The target is a bacterial carboxypeptidase regulatory-like domain-containing protein.

Target sequence: MERLITLICIVSLLFSCEKGTGTFVIKGKISDQTFQTGLEGAVISIYKVPIGTSDELFVESLTLPANGTYEFSVPREKMERYILRVDKPLYFPIEKNLYYSELSIEKDNLCDLGTKAMSWAKIHFKNNNPVPMDHFRYIKQEGLAACLSCCPSTTQNFYGSLDTTFYCVNNGNTTYSIYYWEMNTNNSGLKTTNTTAFDTTLIEVIY

Starting binder sequence: DDEDDEELVELNNQIHEEADGLSLADQRAVAKKNAAAQEASKAAGGKKKKAKKKLIRTRKKLLKEVRRLLAQ

Predicted starting complex, target first:
């Protein structure tokens, strides 16, 4: 009995040692930064990218609980990197690269991430009595920037006739504002709104 | 009154036309300062002579800052 218990313990240790490559424990908390909670119900996934390829190979996923905590235990494999992805409808997706040289088998690899709910500003510009020399300009003052789907942060110019509507993605429950002016006039101003999470909020300039 | 309105328009044109030569961060800062000054002038009742004169002074100062940044 004592030797059988000892053999079982040795075999258990050998299984751990026979993996040879060890195990990466990757864990943390995914936060909902809009509502100051865990990102409940999001799906977090881990992928691996072999050295010398662009292939992203799925490893595992789970659905986040209310506190947003997660833990992956994955066999250590010499990869270029691992990738964490977090997706939840109407939230900005998260992608985090975990390069192989930055991971340890000797301690937990802590990775806390956060995202925000999406919202949109609906921008409507209309020139009521257009003449060809009219020149309307605006620049975004407050609002989400530096993303592929973001509206431009540079000064935008419009001439003559205009009646246009476009949508600008923004962080939920945050300010979106523009400064506008019509050249050769004193017609200018600041339009500001708070874009409610998951919703679209109108900013309108009729000039 | 009409001279002040014309000066306000001219200063605004100059500020924003010349600011196009600045970095994006500086263009935004200029627009923010001008927007704040415009809103303050509107809050004072827009037609008050004192508020217009203050806005002129603020825009003159802002134009000088734009030109200073361009010269760097």
């Amino acid at each position: 009995m004592e030797r059988l218990i000892t053999l079982i313990c040795i075999v258990s240790l050998l299984f751990s040692c026979e993996k040879g490559t060890g195990t990466f424990v990757i864990k943390g908390k995914i936060s909902d930064q809009t509502f100051q909670t865990g990102l409940e119900g999001a799906v977090i996934s881990i992928y691996k990218v072999p050295i010398g390829t662009s292939d992203e190979l799925f490893v595992e996923s789970l659905t986040l609980p209310a506190n947003g905590t997660y833990e992956f235990s994955v066999p250590r494999e010499k990869m270029e990197r691992y990738i964490l992805r977090v997706d939840k409808p109407l939230y900005f997706p998260i992608e985090k690269n975990l390069y192989y040289s930055e991971l340890s088998i000797e301690k937990d690899n802590l990775c806390d991430l956060g995202t925000k709910a999406m919202s949109w500003a609906k921008i409507h510009f209309k020139n009521n009595n257009p003449v060809p020399m009219d020149h309307f300009r605006y620049i975004k003052q407050e609002g989400l920037a530096a993303c592929l789907s973001c509206c431009p942060s540079t000064t935008q110019n419009f001439y003559g006739s205009l009646d246009t509507t476009f949508y600008c993605v923004n962080n939920g429950n945050t300010t979106y504002s523009i400064y506008y002016w019509e050249m050769n006039t004193n017609n200018s101003g600041l339009k500001t709104t708070n874009t409610t999470a998951f919703d679209t909020t109108l900013i309108e300039v009729i000039y | 009154d009409d001279e002040d309105d014309e000066e306000l328009v001219e200063l605004n044109n100059q500020i924003h036309e010349e600011a196009d030569g600045l970095s994006l961060a500086d263009q935004r800062a200029v627009a923010k300062k001008n927007a704040a000054a415009q809103e303050a002038s509107k809050a004072a009742g827009g037609k008050k002579k004192k508020a217009k004169k203050k806005l002129i002074r603020t825009r003159k100062k802002l134009l000088k800052e734009v030109r200073r940044l361009l010269a760097q």

All the structures and binding outcomes described here come from computational prediction, and none has been measured.

## Candidate 1: D5K/D20N/K32N/Q38T

In the starting binder, the backbone of D5 hydrogen bonds to target N186, and D20 forms a salt bridge with target R137. K32 brushes the target's Q141, while Q38 grazes its N186 and S188.

With all four substituted, the candidate is predicted to bind far worse, and the starting design remains the current lead. No reliable bound arrangement emerges, so there are no new contacts to inspect. Removing the negative charge opposite R137 is a plausible cause, but any of the four changes could contribute.

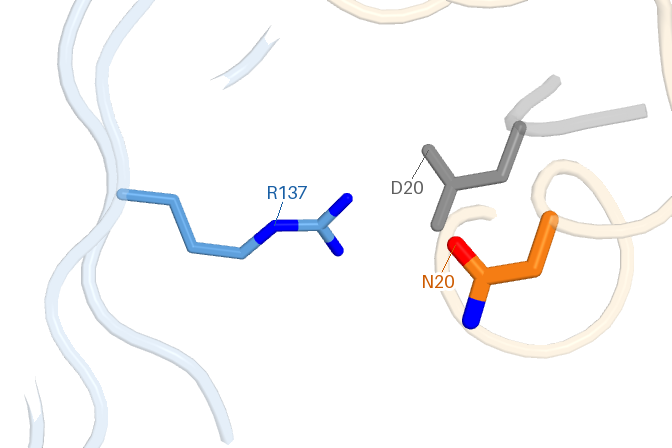
D20N beside target R137, with the old side chain in gray, the new one in orange and the target in blue. The close-ups each come from a single predicted structure, whose polar contacts are dashed; the discussion ignores those that don't recur across predictions.

## Candidate 2: H16F

H16, in the binder's first helix, rests against the target's aromatic Y179 and W181. Phenylalanine keeps a ring here but removes its polar nitrogens.

Predicted binding is about the same, and the substitution is not kept. F16 lies against the same aromatics, and its backbone hydrogen bonds to target R137. Binder Q38 also gains hydrogen bonds to target S188, without evident benefit. Either ring seems able to cover this patch.

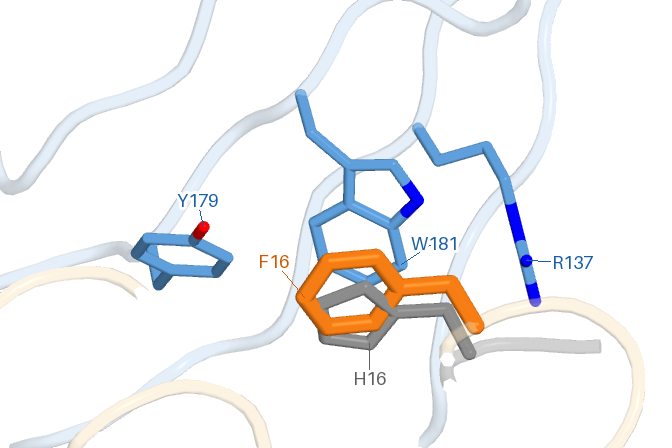
H16F with target R137, Y179 and W181.

## Candidate 3: V9A/N13H/E17W/N34W

Three of these binder residues face one target loop: V9 touches N184, T185 and N186, N13 hydrogen bonds to N184, and both N13 and E17 lean on M183. On the second helix, N34 hydrogen bonds to target Y179.

This candidate is predicted to bind far worse and is dropped. It has no dependable placement on the target. Shrinking one contact residue while enlarging three others may spoil the fit, though the individual effects cannot be separated.

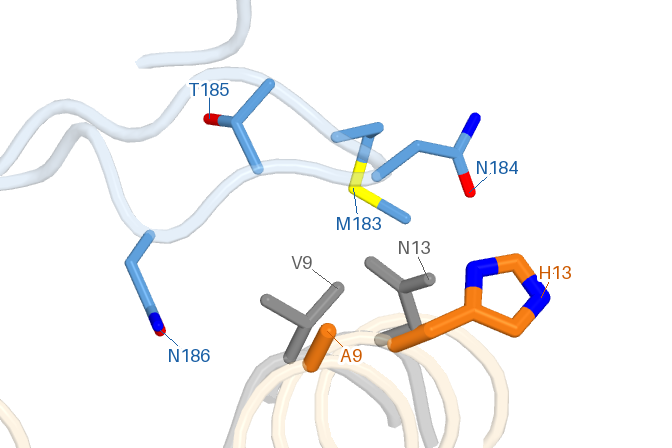
N13H and V9A, laid onto the earlier design's pose, with target M183, N184, T185 and N186.

## Candidate 4: K42T

Binder K42, on the second helix, reaches across to hydrogen bond with the backbone of target S188.

Threonine leaves predicted binding essentially unchanged, so the current lead stands. The shorter side chain makes no lasting contact with the target. The lysine's bond is probably worth little, as is common when a flexible side chain can bond to water instead.

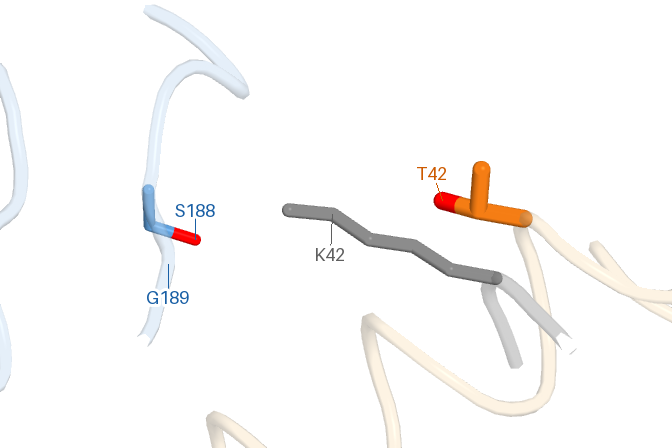
K42T near target S188 and G189.

## Candidate 5: K32W

K32, also on the binder's second helix, makes only glancing contact with target Q141. Tryptophan replaces its flexible, charged chain with a broad ring system.

The candidate is predicted to bind better and becomes the current lead. W32 settles against Q141. Binder R28 gives up its hydrogen bond to the backbone of target K140, but now touches I139 and Q141 and bonds to Q141 through its own backbone. The gain likely comes from covering a part of the target strand that lysine left mostly open.

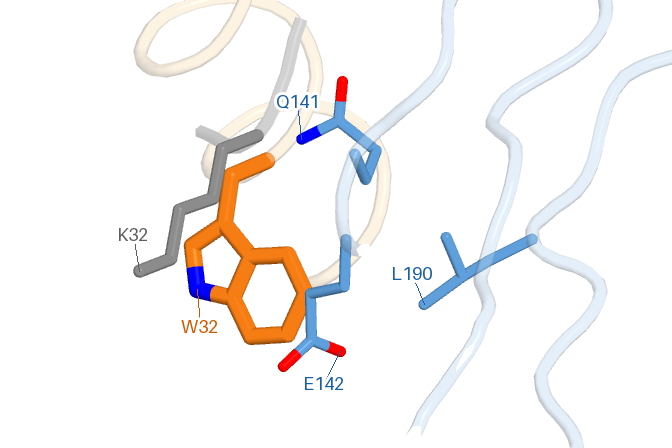
K32W with target Q141, E142 and L190.

## Candidate 6: L8M

L8, early in the binder's first helix, only just reaches target N186. Methionine is similarly hydrophobic, but longer and unbranched.

The prediction is for worse binding, and L8 stays. M8 does make fuller contact with N186, while binder R28 loses its packing against Q141 and returns to the K140 backbone. That shift may offset the local gain, although the contacts give no clear explanation.

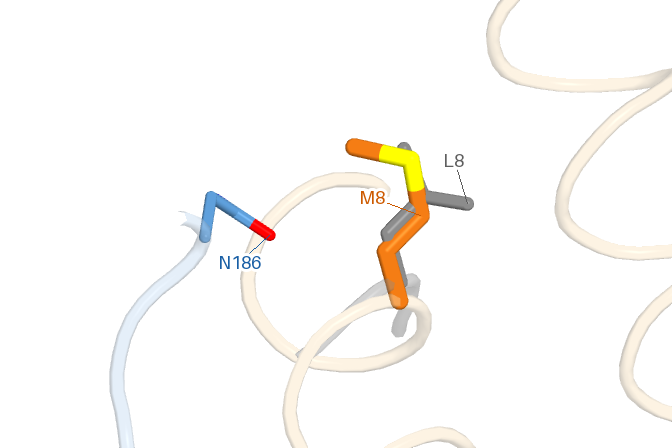
L8M beside target N186.

## Candidate 7: S41F

Binder S41 sits on the second helix and has no consistent contact with the target. Phenylalanine adds considerable bulk there.

The result is predicted to bind far worse and is set aside. F41 does not engage the target either. Nearby, binder Q38 loses its hydrogen bond and packing with target S188, and R28 no longer lies against Q141. The ring may disturb its neighbors, but these changes do not readily account for so large a drop.

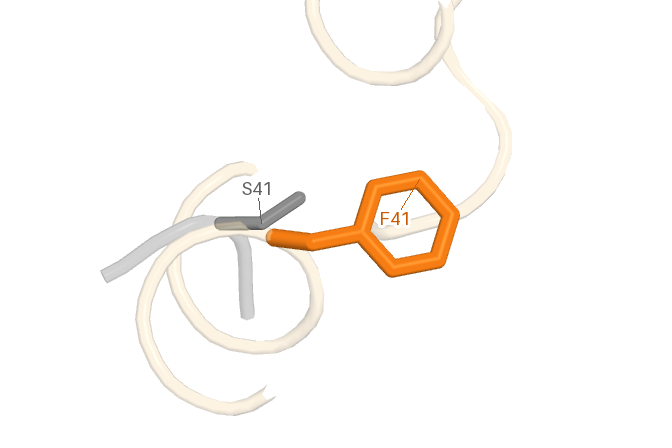
S41F, with no target residue close enough to be drawn.

## Candidate 8: V9E/W32N/N34L/T58V

In the current lead, V9 touches target N184, T185 and N186, W32 covers target Q141, and N34 hydrogen bonds to target Y179. T58, on the binder's third helix, has no regular target partner.

Together the substitutions are predicted to bind worse, and none is kept. E9 retains N184 and T185 but not N186, N32 hardly reaches Q141, and L34 touches Y179 without a hydrogen bond. New bonds from binder H16 to W181 and binder R59 to N186 do not make up the difference. Losing the tryptophan is a reasonable suspect, given its earlier benefit, but it is not tested alone here.

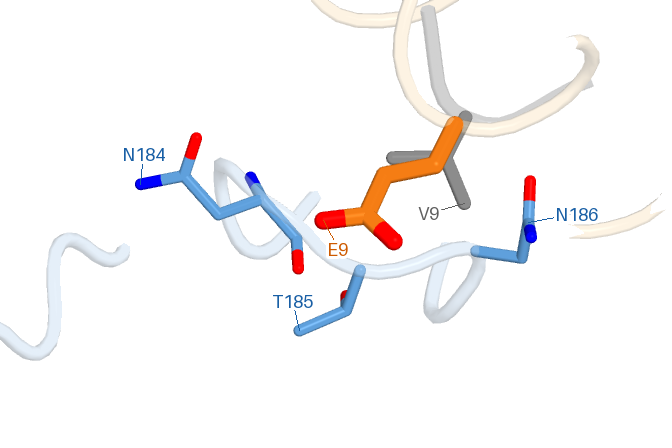
V9E with target N184, T185 and N186.

## Candidate 9: D5L

D5, near the start of the binder, only skims target N186 in the current lead. Leucine exchanges its charge for a hydrophobic side chain.

This candidate is predicted to bind worse, so D5 is retained. L5 makes closer contact with N186, yet a greasy group may gain little against a polar loop residue. Aspartate also tends to stabilize the beginning of a helix, which could matter here.

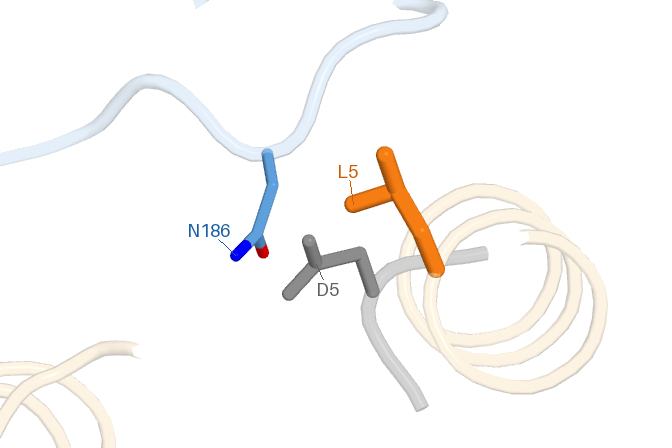
D5L next to target N186.

## Candidate 10: N34Q

Binder N34 hydrogen bonds to target Y179. Glutamine carries the same amide on a chain one carbon longer.

With this small change, the design is predicted to bind far better and takes over as the current lead. Q34 rests against Y179 in place of the hydrogen bond, and the other contacts hold steady. The added reach may let it lie more comfortably along the ring, and glutamine generally suits helices better than asparagine does. The contacts alone do not explain the size of the gain.

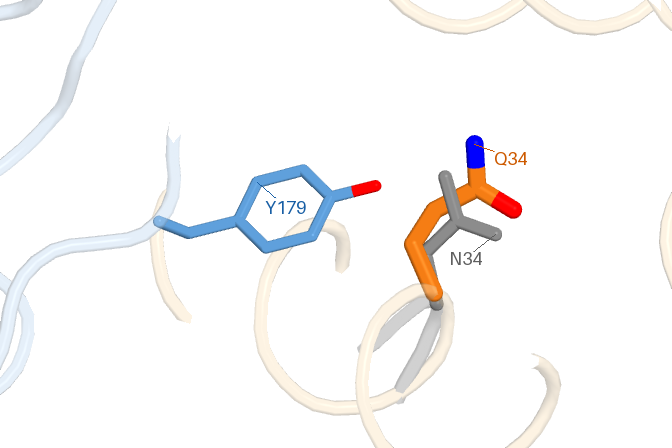
N34Q with target Y179.

## Candidate 11: S41F

S41F returns, now in a binder that carries Q34. The serine still has no stable contact with the target.

This time predicted binding is about level with the current lead, and the substitution is not adopted. F41 again finds no partner, and binder Q38 again loses its hold on target S188. That loss is therefore unlikely to explain the earlier drop by itself. The cost of phenylalanine seems to depend on the surrounding design, and it helps in neither setting.

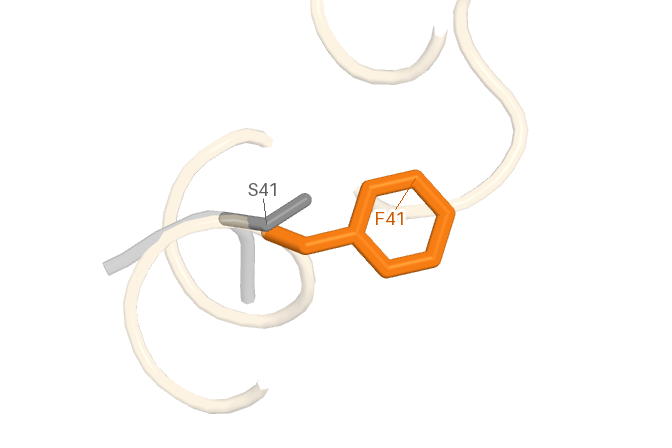
S41F, again with no target residue near enough to show.

## Candidate 12: Q34I

Binder Q34 lies along target Y179. Isoleucine is shorter, nonpolar and branched close to the backbone.

Binding is predicted to be worse, and Q34 stays. I34 still touches Y179, and binder H16 gains contact with it too, but binder A35 loses target L190 and Q38 loses its packing with S188. Simply touching the tyrosine appears insufficient. Glutamine's length and polar tip may let this stretch of helix sit better against the target.

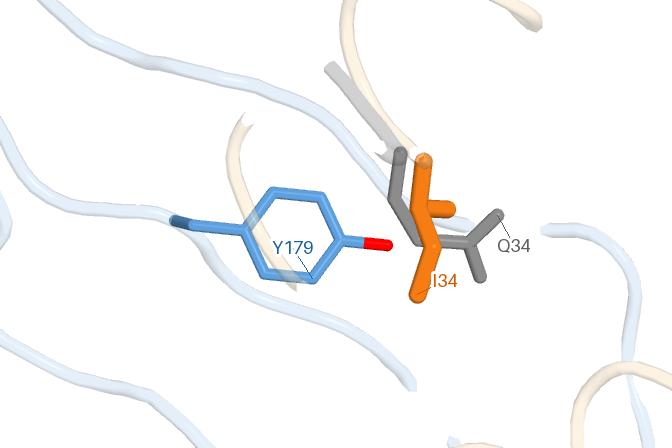
Q34I with target Y179.

## Candidate 13: L8M/N12S/Q14E/A31Y

On the binder's first helix, L8 grazes target N186, N12 lightly touches target W181 and T185, and Q14 has no steady partner. On the second, A31 presents just a methyl group to target Y179.

The combination is predicted to bind better, and all four substitutions enter the current lead. Y31 spreads across target I139, Y179 and W181. M8 meets N186, S12 only brushes T185, and E14 stays out of contact. Binder H16 gains a hydrogen bond to Y179, and Q38 gains one to the N186 backbone, while V9, R28 and A35 each lose some packing.

A large ring on a hydrophobic patch is an appealing explanation, especially as L8M was unfavorable alone. This candidate by itself cannot assign the credit, however.

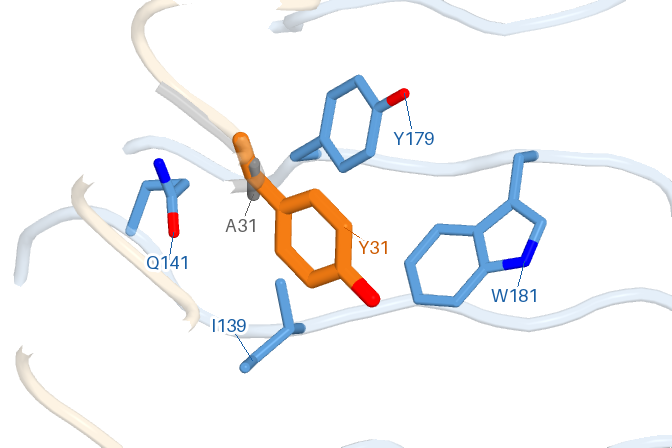
A31Y with target I139, Q141, Y179 and W181.

## Candidate 14: N13A

Binder N13 touches target M183 and hydrogen bonds to N184, including its backbone. Alanine removes the amide.

The trimmed design is predicted to bind worse and is not kept. A13 scarcely reaches N184, and binder Q38 also loses its bond to the N186 backbone. The asparagine probably helps hold this target loop against the binder, using polar interactions that a methyl group cannot supply.

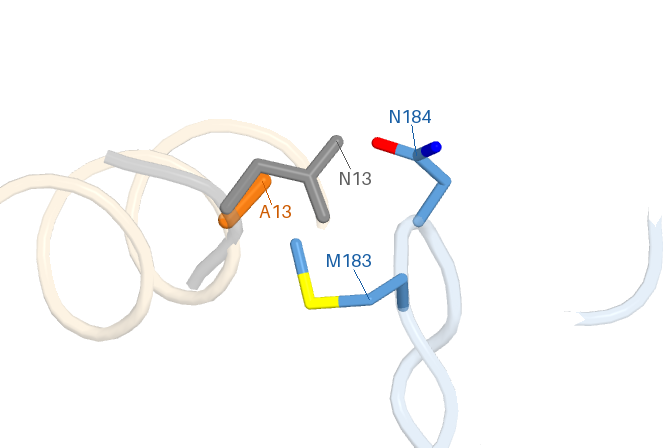
N13A with target M183 and N184.

## Candidate 15: Y31A

Binder Y31 covers target I139, Y179 and W181. This substitution restores the original alanine while keeping M8, S12 and E14.

Predicted binding gets worse, so the tyrosine stays. Of those target residues, A31 reaches only Y179. Binder R28 regains I139, and H16 gains a bond to W181 while losing its backbone bond to R137. Because only position 31 changes, this supports a contribution from the tyrosine itself, likely through covering the hydrophobic patch.

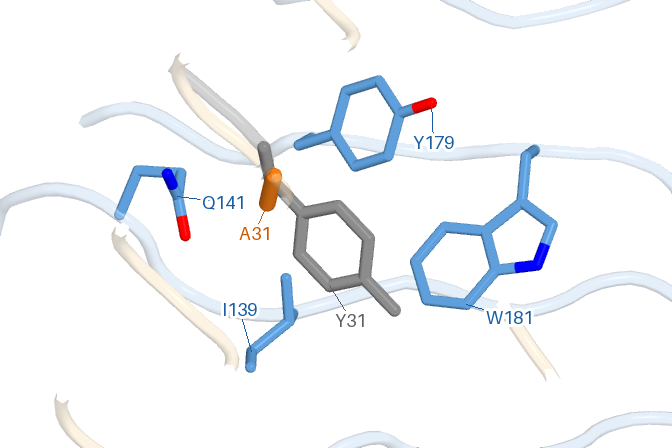
Y31A with target I139, Q141, Y179 and W181.

## Candidate 16: Y31F

Here the binder keeps a ring at position 31, where tyrosine touches target I139, Y179 and W181, but loses the hydroxyl.

The two versions are predicted to bind about equally, and the current lead keeps Y31. F31 contacts the same residues, suggesting that the ring does the work. The backbone bond from binder H16 to target R137 disappears here too, so its loss probably does not explain the alanine result.

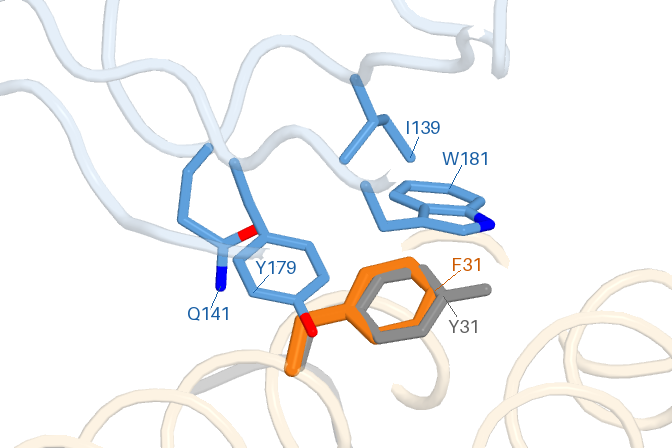
Y31F with target I139, Q141, Y179 and W181.

## Candidate 17: D20S/L24Y/R28E/Q34L

Binder D20 pairs with target R137, and L24 sits against target S153 and T154. R28 leans on target Q141 and bonds to it through its backbone, while Q34 rests on target Y179.

This set is predicted to bind far worse and is discarded. S20 makes no lasting contact, Y24 keeps only T154, E28 hardly meets Q141, and L34 still touches Y179. The lost salt bridge, a new negative charge in the vicinity of target E142, and the removal of Q34 could each hurt. Both candidates lacking D20 fare badly, but each carries other substitutions.

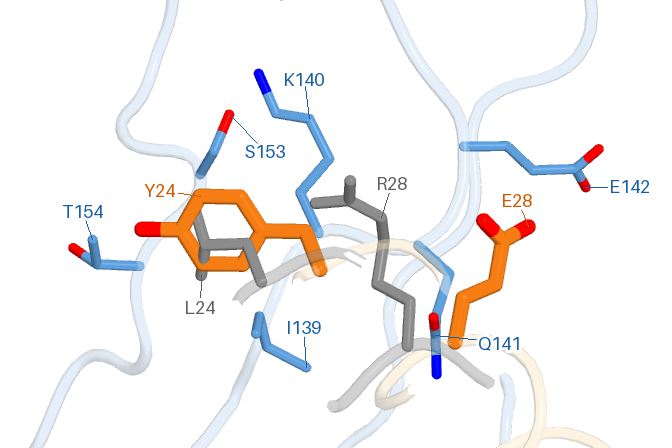
L24Y and R28E with target I139, K140, Q141, E142, S153 and T154.

## Candidate 18: L24Q

L24, near the start of the binder's second helix, touches the polar target loop residues S153 and T154.

Glutamine makes little difference to predicted binding, and L24 is retained. Q24 touches the same pair. Binder R28 gains hydrogen bonds to the backbones of target K140 and S153, while H16 loses its backbone bond to R137. This site seems to accept a medium-sized side chain, whether polar or hydrophobic.

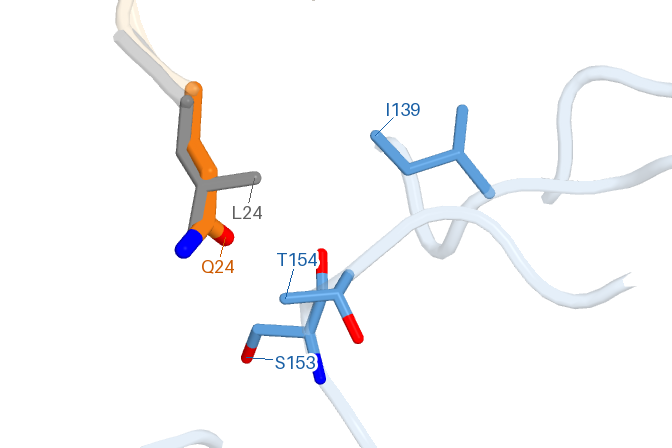
L24Q with target I139, S153 and T154.

## What the target wants

The best design overall is candidate 13, which carries L8M/N12S/Q14E/A31Y/K32W/N34Q relative to the start. It is predicted to bind far better than the starting binder, with a confidently modelled interface.

Final binder sequence: DDEDDEEMVELSNEIHEEADGLSLADQRAVYWKQAAAQEASKAAGGKKKKAKKKLIRTRKKLLKEVRRLLAQ

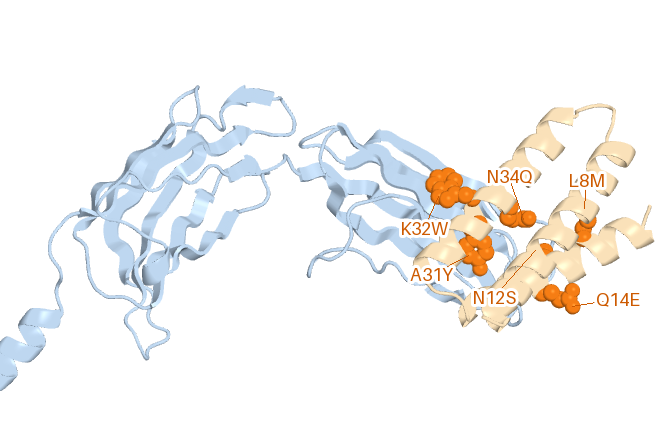
The whole final complex, with the target in pale blue, the binder in pale orange and the side chains that differ from the start as orange spheres.

The predictions favor broad coverage of the target's strands, chiefly from the binder's second helix. Position 31 wants an aromatic ring, tyrosine or phenylalanine, over target I139, Y179 and W181. Tryptophan suits position 32, where it ends up touching target Q141, E142 and L190. At position 34, glutamine against Y179 does better than asparagine or isoleucine. Histidine or phenylalanine at position 16 covers Y179 and W181 from the first helix.

Around that center, the predictions favor keeping polar partners in place. Binder N13 has the clearest support, through its hydrogen bonds to target N184. D20 opposite target R137 and R28 against target Q141 are sensible to preserve, though neither is substituted alone. Positions 24 and 42 are more forgiving.

The changes to avoid are trimming position 13 or 31 to alanine, adding bulk at position 41, and replacing several established contacts at once. Extra hydrophobic contact with target N186 from position 5 or 8 is also predicted to weaken binding when introduced alone, so the presence of M8 in the final design is no evidence that it helps.